User: The target is a STAS/SEC14 domain-containing protein from Rhodobacterales.

Target sequence: MLKSASIEQTPTTRPDVFAFRIHGQVTQPDMEALGAYMNEVFDRFDKVSMLLIFDGYEGSETGASSGWESIKSRVRSPAKLDRYAHLGASKATERMVGALGAMLPVEAKGFDRADEDAAWAFVGARPA

Starting minibinder sequence: MKTKQEKKREKFVEMVKEALEEDEEFAKEADVILPFLILLVAGSPEDYAELSEEVQRILEKHRQ

Modelled complex:
Amino acid sequence: MLKSASIEQTPTTRPDVFAFRIHGQVTQPDMEALGAYMNEVFDRFDKVSMLLIFDGYEGSETGASSGWESIKSRVRSPAKLDRYAHLGASKATERMVGALGAMLPVEAKGFDRADEDAAWAFVGARPA
Amino acid sequence: MKTKQEKKREKFVEMVKEALEEDEEFAKEADVILPFLILLVAGSPEDYAELSEEVQRILEKHRQ
Repeated sequence: MLKSASIEQTPTTRPDVFAFRIHGQVTQPDMEALGAYMNEVFDRFDKVSMLLIFDGYEGSETGASSGWESIKSRVRSPAKLDRYAHLGASKATERMVGALGAMLPVEAKGFDRADEDAAWAFVGARPA
Repeated sequence: MKTKQEKKREKFVEMVKEALEEDEEFAKEADVILPFLILLVAGSPEDYAELSEEVQRILEKHRQ
């Protein structure tokens, strides 16, 4: 289970569905922890679904993007996502994810904060 | 001649640039969401690495 200062995993009813609550100011260590955890997940599963929940998100600190190196250097098979959703992100993020879902074989969708139940249904799980 | 994958990457990059210009909240979210959106678009680990570097350069330029 991932738990860092600004990123906390929500246990789900499915072993192959991973949900994260993102709040406060995300730091480089937060992104490094998420990347390391997801690399371990990708080692264990052929395909996973993800839900990112933005709840009280305040932005990222300077240098948080260097945490991408953990994800970038550890990604082994980028075709590992079945369903991807985010809840409570910006309008531009929602439009981008919608466009990606239309052009890729991956099911991807953004949801307003009021539609949390629909986001969970979309990824095929419930909070445990 | 551009491949199907190269066209997808170019379209994705343009979407990132447009989102940065039109939505300040997207710029704040980019560090968290873009690694996973790149994962959706990339066709290989090498493709992921190249696209990630390109997107990081775009973010750095926007934040200057």

Model: All structures and binding effects here are computed predictions, not experimental measurements.

User: What would you expect if p.Leu37Gly were applied to the binder?

Model: Expect much weaker binding. Leu37, in the binder's second helix, rests against target Tyr84, Met96, Val97 and Leu100, and with glycine no reliable complex emerges. Removing the side chain probably empties a hydrophobic pocket and loosens the helix. The starting design remains the reference.

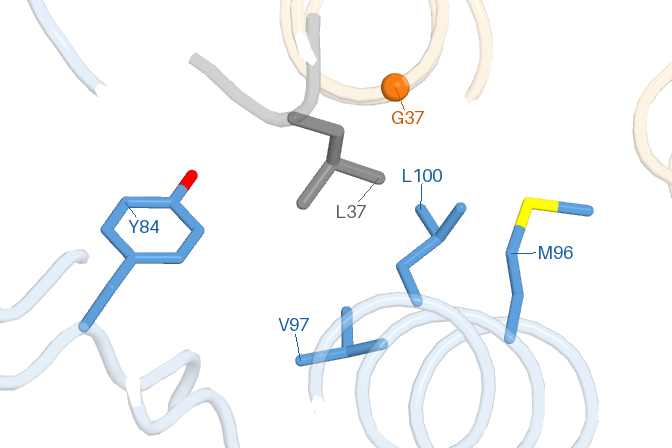
The p.Leu37Gly site with target Tyr84, Met96, Val97 and Leu100, showing the old side chain in gray, the new in orange and target residues in blue. Throughout, dashed lines are the polar contacts of just the one model drawn; the discussion ignores those that don't recur across predictions.

User: Would p.Leu39Gln likely compromise the binder's hold?

Model: Unlikely; the predicted hold stays about the same, so the reference stands. Leu39, also in the second helix, touches target Phe42 and Leu81. Glutamine loses Phe42 but hydrogen-bonds to the backbone of target Ser77, which may compensate.

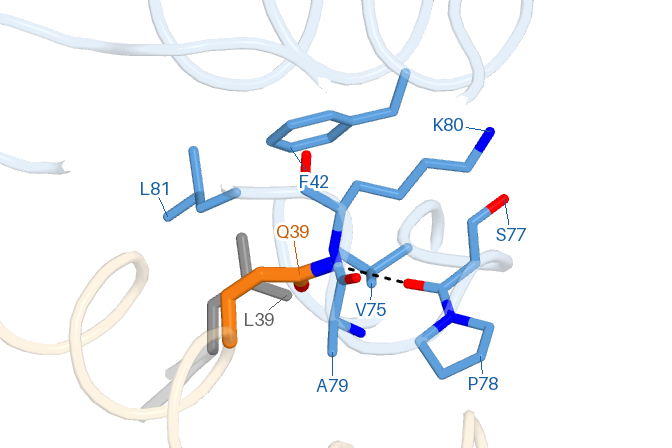
The p.Leu39Gln site with target Phe42, Ser77 and Leu81.

User: What is the expected binding outcome of p.Glu22Ile?

Model: Probably unchanged binding, and the substitution is not kept. Glu22, in the first helix, forms a salt bridge with target Arg95, while isoleucine finds no lasting partner. The bridge seems dispensable, as solvent-exposed ones often are.

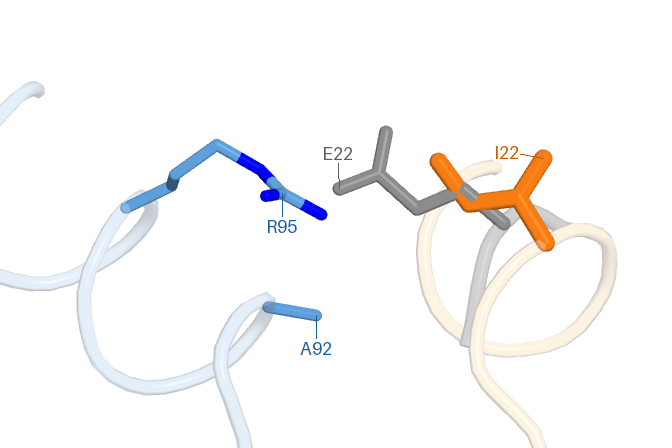
The p.Glu22Ile site with target Ala92 and Arg95.

User: What would you expect from p.Asp23Thr + p.Asp31Val?

Model: Expect roughly unchanged binding, with neither carried forward. In the binder's first loop, Thr23 still touches target Ala92 but drops aspartate's hydrogen bond to its backbone. In the second helix, Val31 gives up a hydrogen bond to target Ser60 and gains contact with target Met31. The polar losses may be minor, or offset by nonpolar contact.

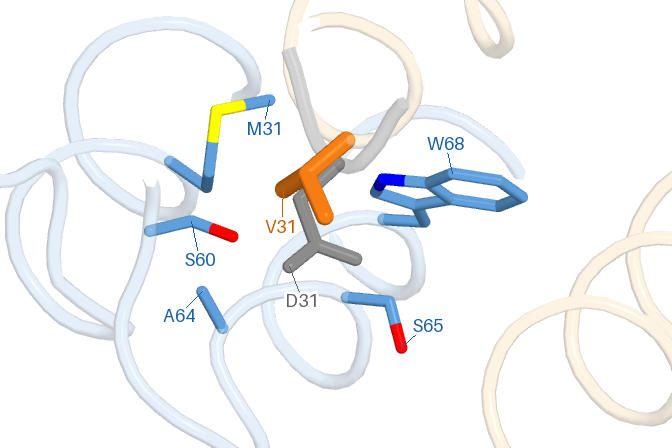
The p.Asp31Val site with target Met31, Ser60 and Ala64.

User: Would p.Leu39Tyr + p.Gly43Lys likely compromise the hold?

Model: Unlikely; the hold is predicted to tighten, and this mutant becomes the reference. Tyr39 keeps leucine's contacts with target Phe42 and Leu81 and also reaches Val75. At loop position 43, glycine grazes target Pro78, whereas lysine brushes Val75 and Ser77. The larger ring plausibly fills the hydrophobic patch better, but the two substitutions arrive together, so neither can take the credit.

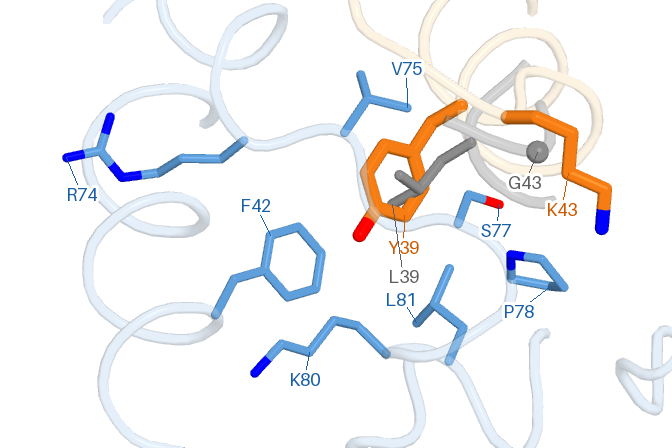
The p.Leu39Tyr + p.Gly43Lys sites with target Phe42, Val75, Ser77 and Leu81.

User: What is the expected outcome of p.Ile33His + p.Lys43Thr?

Model: Probably greatly diminished binding, so both are dropped. Ile33, in the second helix, nestles against target Phe54, His86 and Thr93. Histidine trades His86 for Ala89, and Thr43 loses lysine's faint contacts. A polar ring may fit poorly where isoleucine sits, though this pair cannot separate the effects.

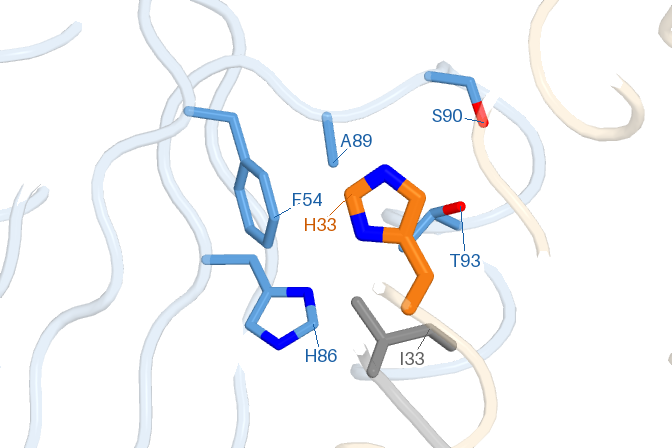
The p.Ile33His site with target Phe54, His86, Ala89 and Thr93.

User: What would you expect from p.Ile33Lys alone?

Model: Expect far weaker binding. Isoleucine's fit against target Phe54, His86 and Thr93 gives way to a complex that cannot be modelled with confidence. Burying a charge there is probably costly, and the reference keeps Ile33.

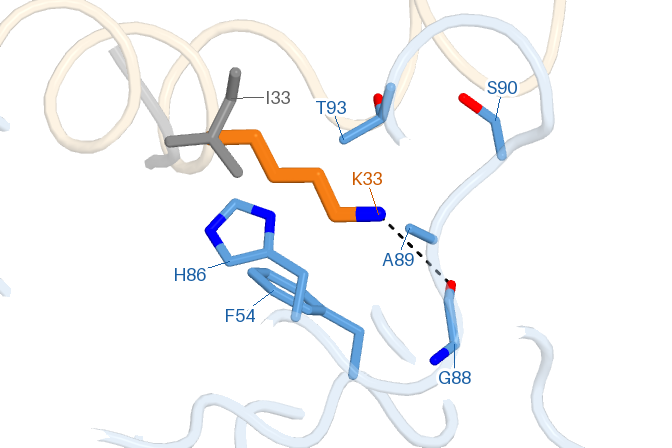
The p.Ile33Lys site with target Phe54, His86 and Thr93.

User: Would p.Gln56His likely compromise the hold?

Model: Unlikely; the modelled hold barely changes, and Gln56 stays. From the third helix, either side chain hydrogen-bonds to target Ser65, so histidine appears to do the same job.

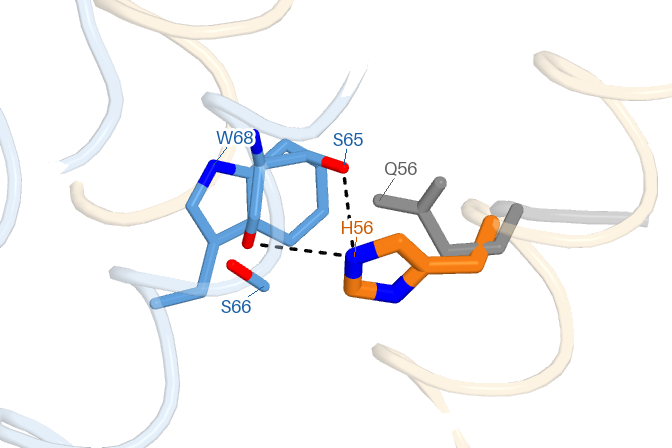
The p.Gln56His site with target Ser65 and Trp68.

User: What is the expected outcome of p.Phe26Tyr + p.Ile33Asn?

Model: Probably sharply diminished binding, leaving the reference in place. Phe26, early in the second helix, lies against target Ala92, Thr93 and Met96, and Ile33 shares Thr93. The mutant has no dependable docked arrangement. Asparagine fits the pattern of polar residues faring badly at 33, but the tyrosine hydroxyl could also contribute.

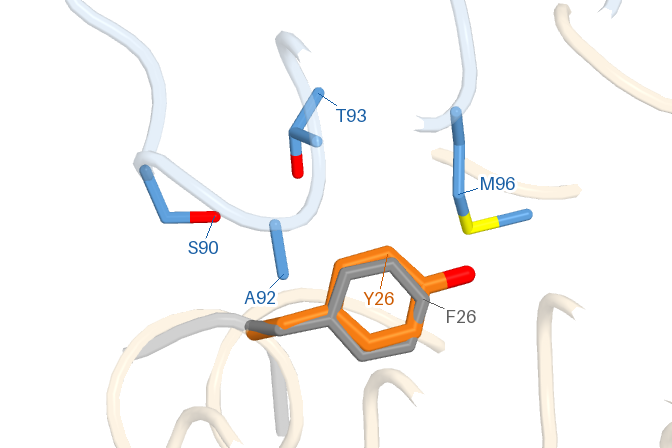
The p.Phe26Tyr site, with the mutant laid onto the reference's pose, near target Ala92, Thr93 and Met96.

User: What would you expect from p.Glu29Asp?

Model: Expect roughly unchanged binding, so the reference keeps glutamate. From the second helix, Glu29 hydrogen-bonds to target Thr93 and to the side chain and backbone of Ser90. The shorter aspartate loses snug contact with target Tyr57, Ala89 and Ser90 but preserves those bonds, which may matter more.

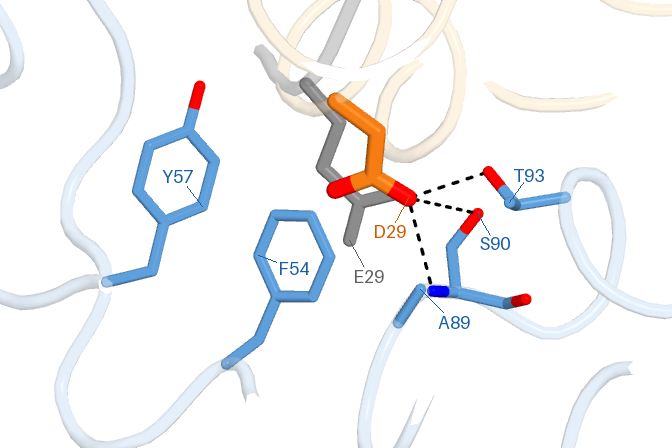
The p.Glu29Asp site with target Tyr57, Ala89, Ser90 and Thr93.

User: Would p.Phe26Leu likely compromise the hold?

Model: Yes, the predicted hold weakens, and Phe26 stays. Leucine touches the same target residues, Ala92, Thr93 and Met96, so its partners alone do not explain the loss. A broad ring may cover that surface better.

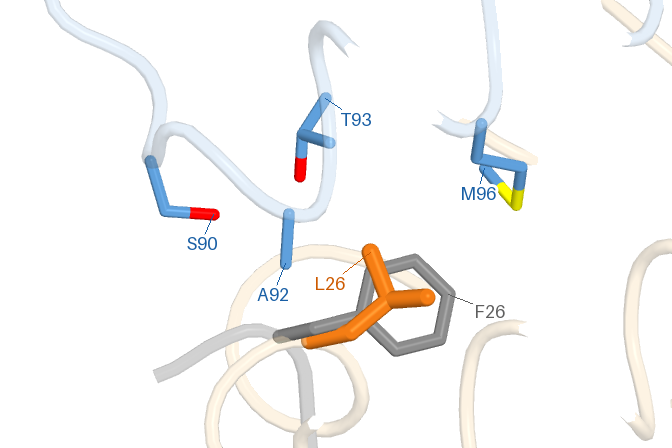
The p.Phe26Leu site with target Ala92, Thr93 and Met96.

User: What is the expected outcome of p.Tyr39Leu + p.Lys43Met?

Model: Probably diminished binding, so Tyr39 and Lys43 remain. Leu39 loses target Val75, despite gaining backbone hydrogen bonds with target Lys80 and Leu81, while Met43 only skims Val75. This is consistent with tyrosine helping, but again both positions change together.

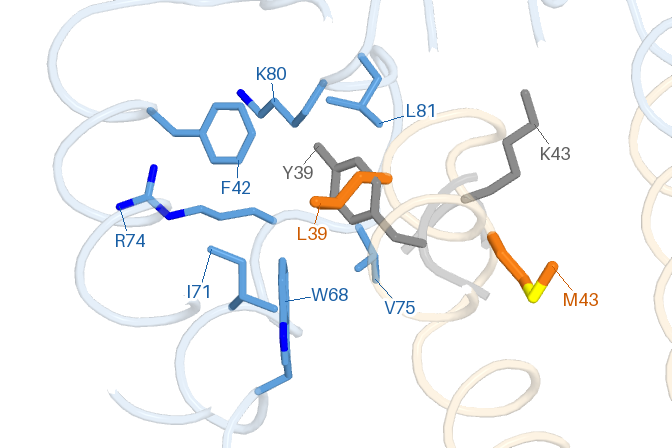
The p.Tyr39Leu + p.Lys43Met sites with target Phe42, Val75, Lys80 and Leu81.

User: What would you expect from p.Leu40Lys?

Model: Expect stronger binding, making this mutant the reference. Leu40, late in the second helix, contacts target Leu81, Tyr84 and Val106. Lysine keeps these, reaches Glu107 and hydrogen-bonds to the backbone of Leu81 and Asp82. Its hydrocarbon stem seems to stand in for leucine while its amino group satisfies backbone carbonyls in an acidic neighborhood.

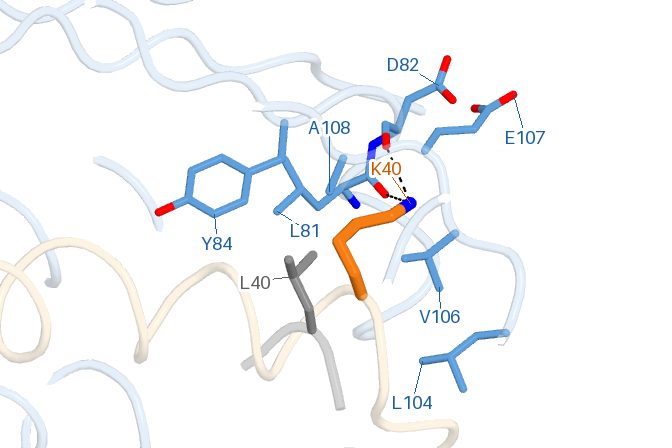
The p.Leu40Lys site with target Leu81, Asp82, Tyr84, Val106 and Glu107.

User: Would p.Phe12Gln likely compromise the hold?

Model: Yes, severely in the predictions, so it is discarded. Phe12, in the first helix, leans on target Met96 and Leu100. Glutamine leaves Met96 and lies against Leu100, Met103 and Leu104, where a polar amide is probably a poor substitute for an aromatic ring.

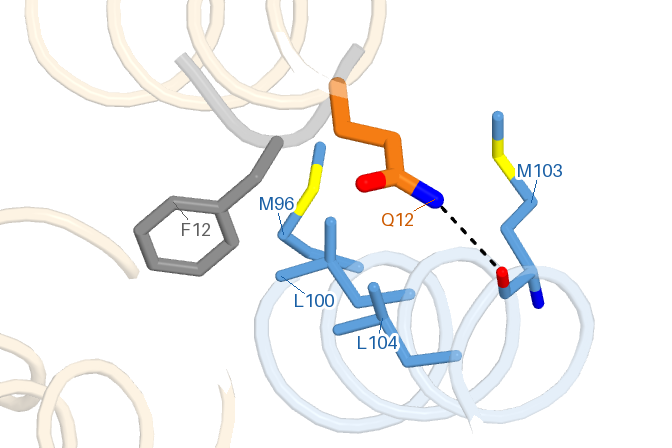
The p.Phe12Gln site with target Met96, Leu100, Met103 and Leu104.

User: What is the expected outcome of p.Ser52Trp?

Model: Probably diminished binding, and Ser52 stays. This third-helix serine hardly reaches target Trp68 and Lys72. Tryptophan presses against target Ser65 and Trp68, but binder Asp31 and Leu34 lose their interactions with Trp68. The added bulk may disturb an existing fit.

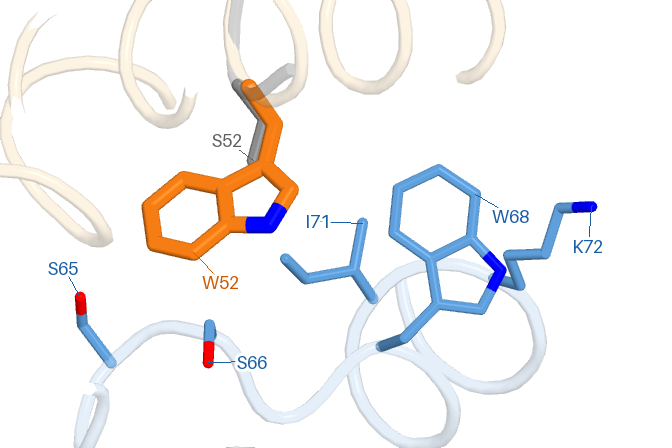
The p.Ser52Trp site with target Ser65, Trp68 and Lys72.

User: What would you expect from p.Glu29Asp on the current reference?

Model: Expect stronger binding, and this mutant becomes the reference. Aspartate again preserves the hydrogen bonds to target Ser90 and Thr93, and now also sits snugly against Thr93. Elsewhere, binder Leu37 gains target Val97, and binder Lys40 gains target Asp82. The shorter side chain may let the helix settle closer, though it was neutral before Lys40, so any benefit seems to depend on context.

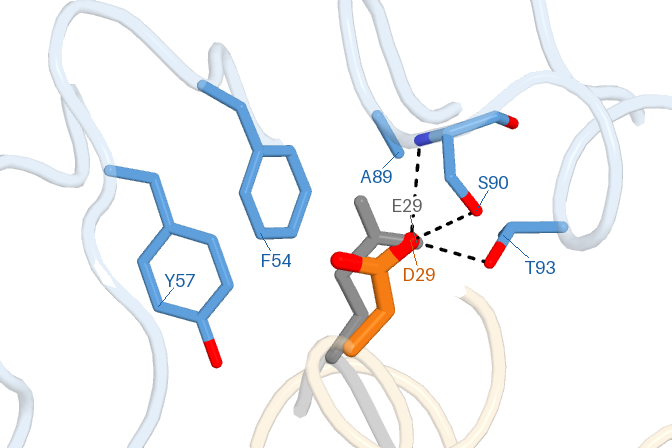
The p.Glu29Asp site with target Tyr57, Ser90 and Thr93.

User: Would p.Lys8Ile likely compromise the hold?

Model: Yes, the computed hold is far weaker, so Lys8 stays. In the first helix, both side chains touch target Leu104. Binder Lys11 loses that leucine and binder Lys40 loses target Asp82, but the contacts do not really explain so large a drop.

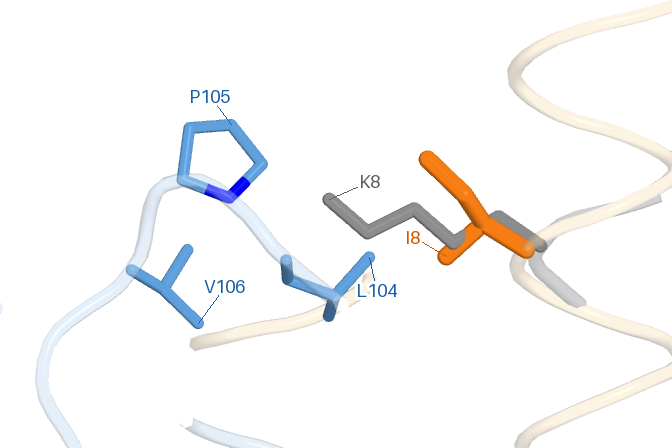
The p.Lys8Ile site with target Leu104, Pro105 and Val106.

User: What is the expected outcome of p.Lys40Met?

Model: Probably diminished binding, and lysine is retained. Methionine keeps target Leu81, Tyr84 and Val106 and adds Leu104, but loses the backbone hydrogen bonds and the contacts with Asp82 and Glu107. Since leucine also trails lysine, the charged tip probably supplies the advantage.

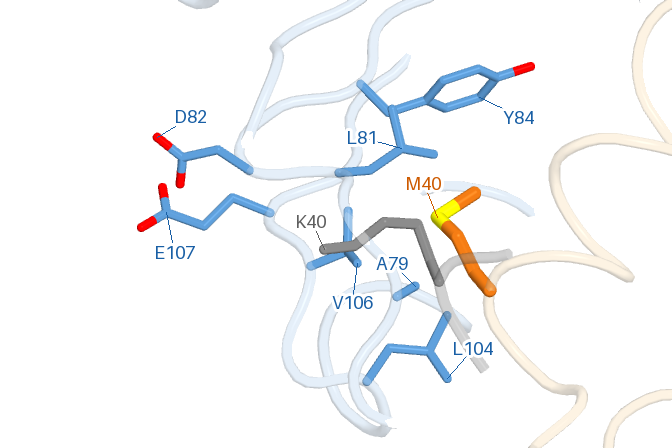
The p.Lys40Met site with target Leu81, Asp82, Tyr84, Leu104 and Glu107.

User: What would you expect from p.Phe26Met + p.Asp29Asn?

Model: Expect much weaker binding, so neither is adopted. Met26 still touches target Thr93 and Met96, and Asn29 still hydrogen-bonds to target Ser90 and Thr93. However, binder Ile33 loses target Thr93, and binder Leu37 loses target Met96 and Val97. Removing the ring, the charge or both may unseat the helix.

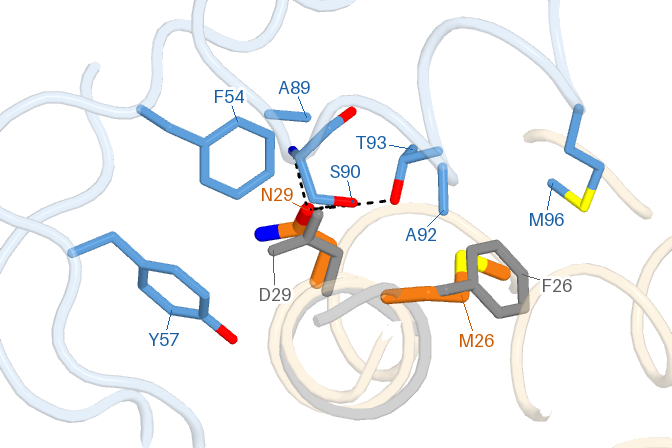
The p.Phe26Met + p.Asp29Asn sites with target Ser90, Thr93 and Met96.

User: Which design is best overall?

Model: The one carrying p.Glu29Asp + p.Leu39Tyr + p.Leu40Lys + p.Gly43Lys. It is predicted to bind far better than the starting design, with a confidently modelled interface.

Final sequence: MKTKQEKKREKFVEMVKEALEEDEEFAKDADVILPFLIYKVAKSPEDYAELSEEVQRILEKHRQ

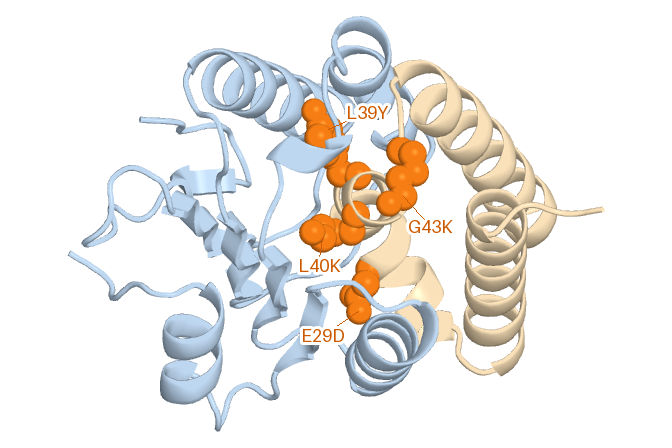
The whole final complex, with the target in pale blue, the binder in pale orange and side chains that differ from the start as orange spheres.

User: What does this target want from a binder?

Model: The predictions favor a hydrophobic core centered on the binder's second helix: leucine at 37 against target Tyr84, Met96, Val97 and Leu100, isoleucine at 33 against target Phe54, His86 and Thr93, and phenylalanine at 26 over target Thr93 and Met96. The first helix adds phenylalanine at 12, beside target Leu100. Binder Val32, Pro35 and Phe36 also make extensive contact, though no mutant probes them.

Around that core, they favor lysine at 40 for the backbone of target Leu81 and Asp82, and an acidic residue at 29 for target Ser90 and Thr93, preferably aspartate once Lys40 is present. Tyrosine at 39, near target Phe42, Val75 and Leu81, is favored together with lysine at 43. Lysine at 8 is worth keeping, for unclear reasons. Binder positions 22, 23, 31 and 56 tolerate the substitutions tried.

The changes predicted to weaken binding, and so to avoid, are removing the side chain at 37, putting polar residues at 12 or 33, giving up the ring at 26, replacing lysine with a nonpolar residue at 8 or 40, and crowding target Trp68 with bulk at 52.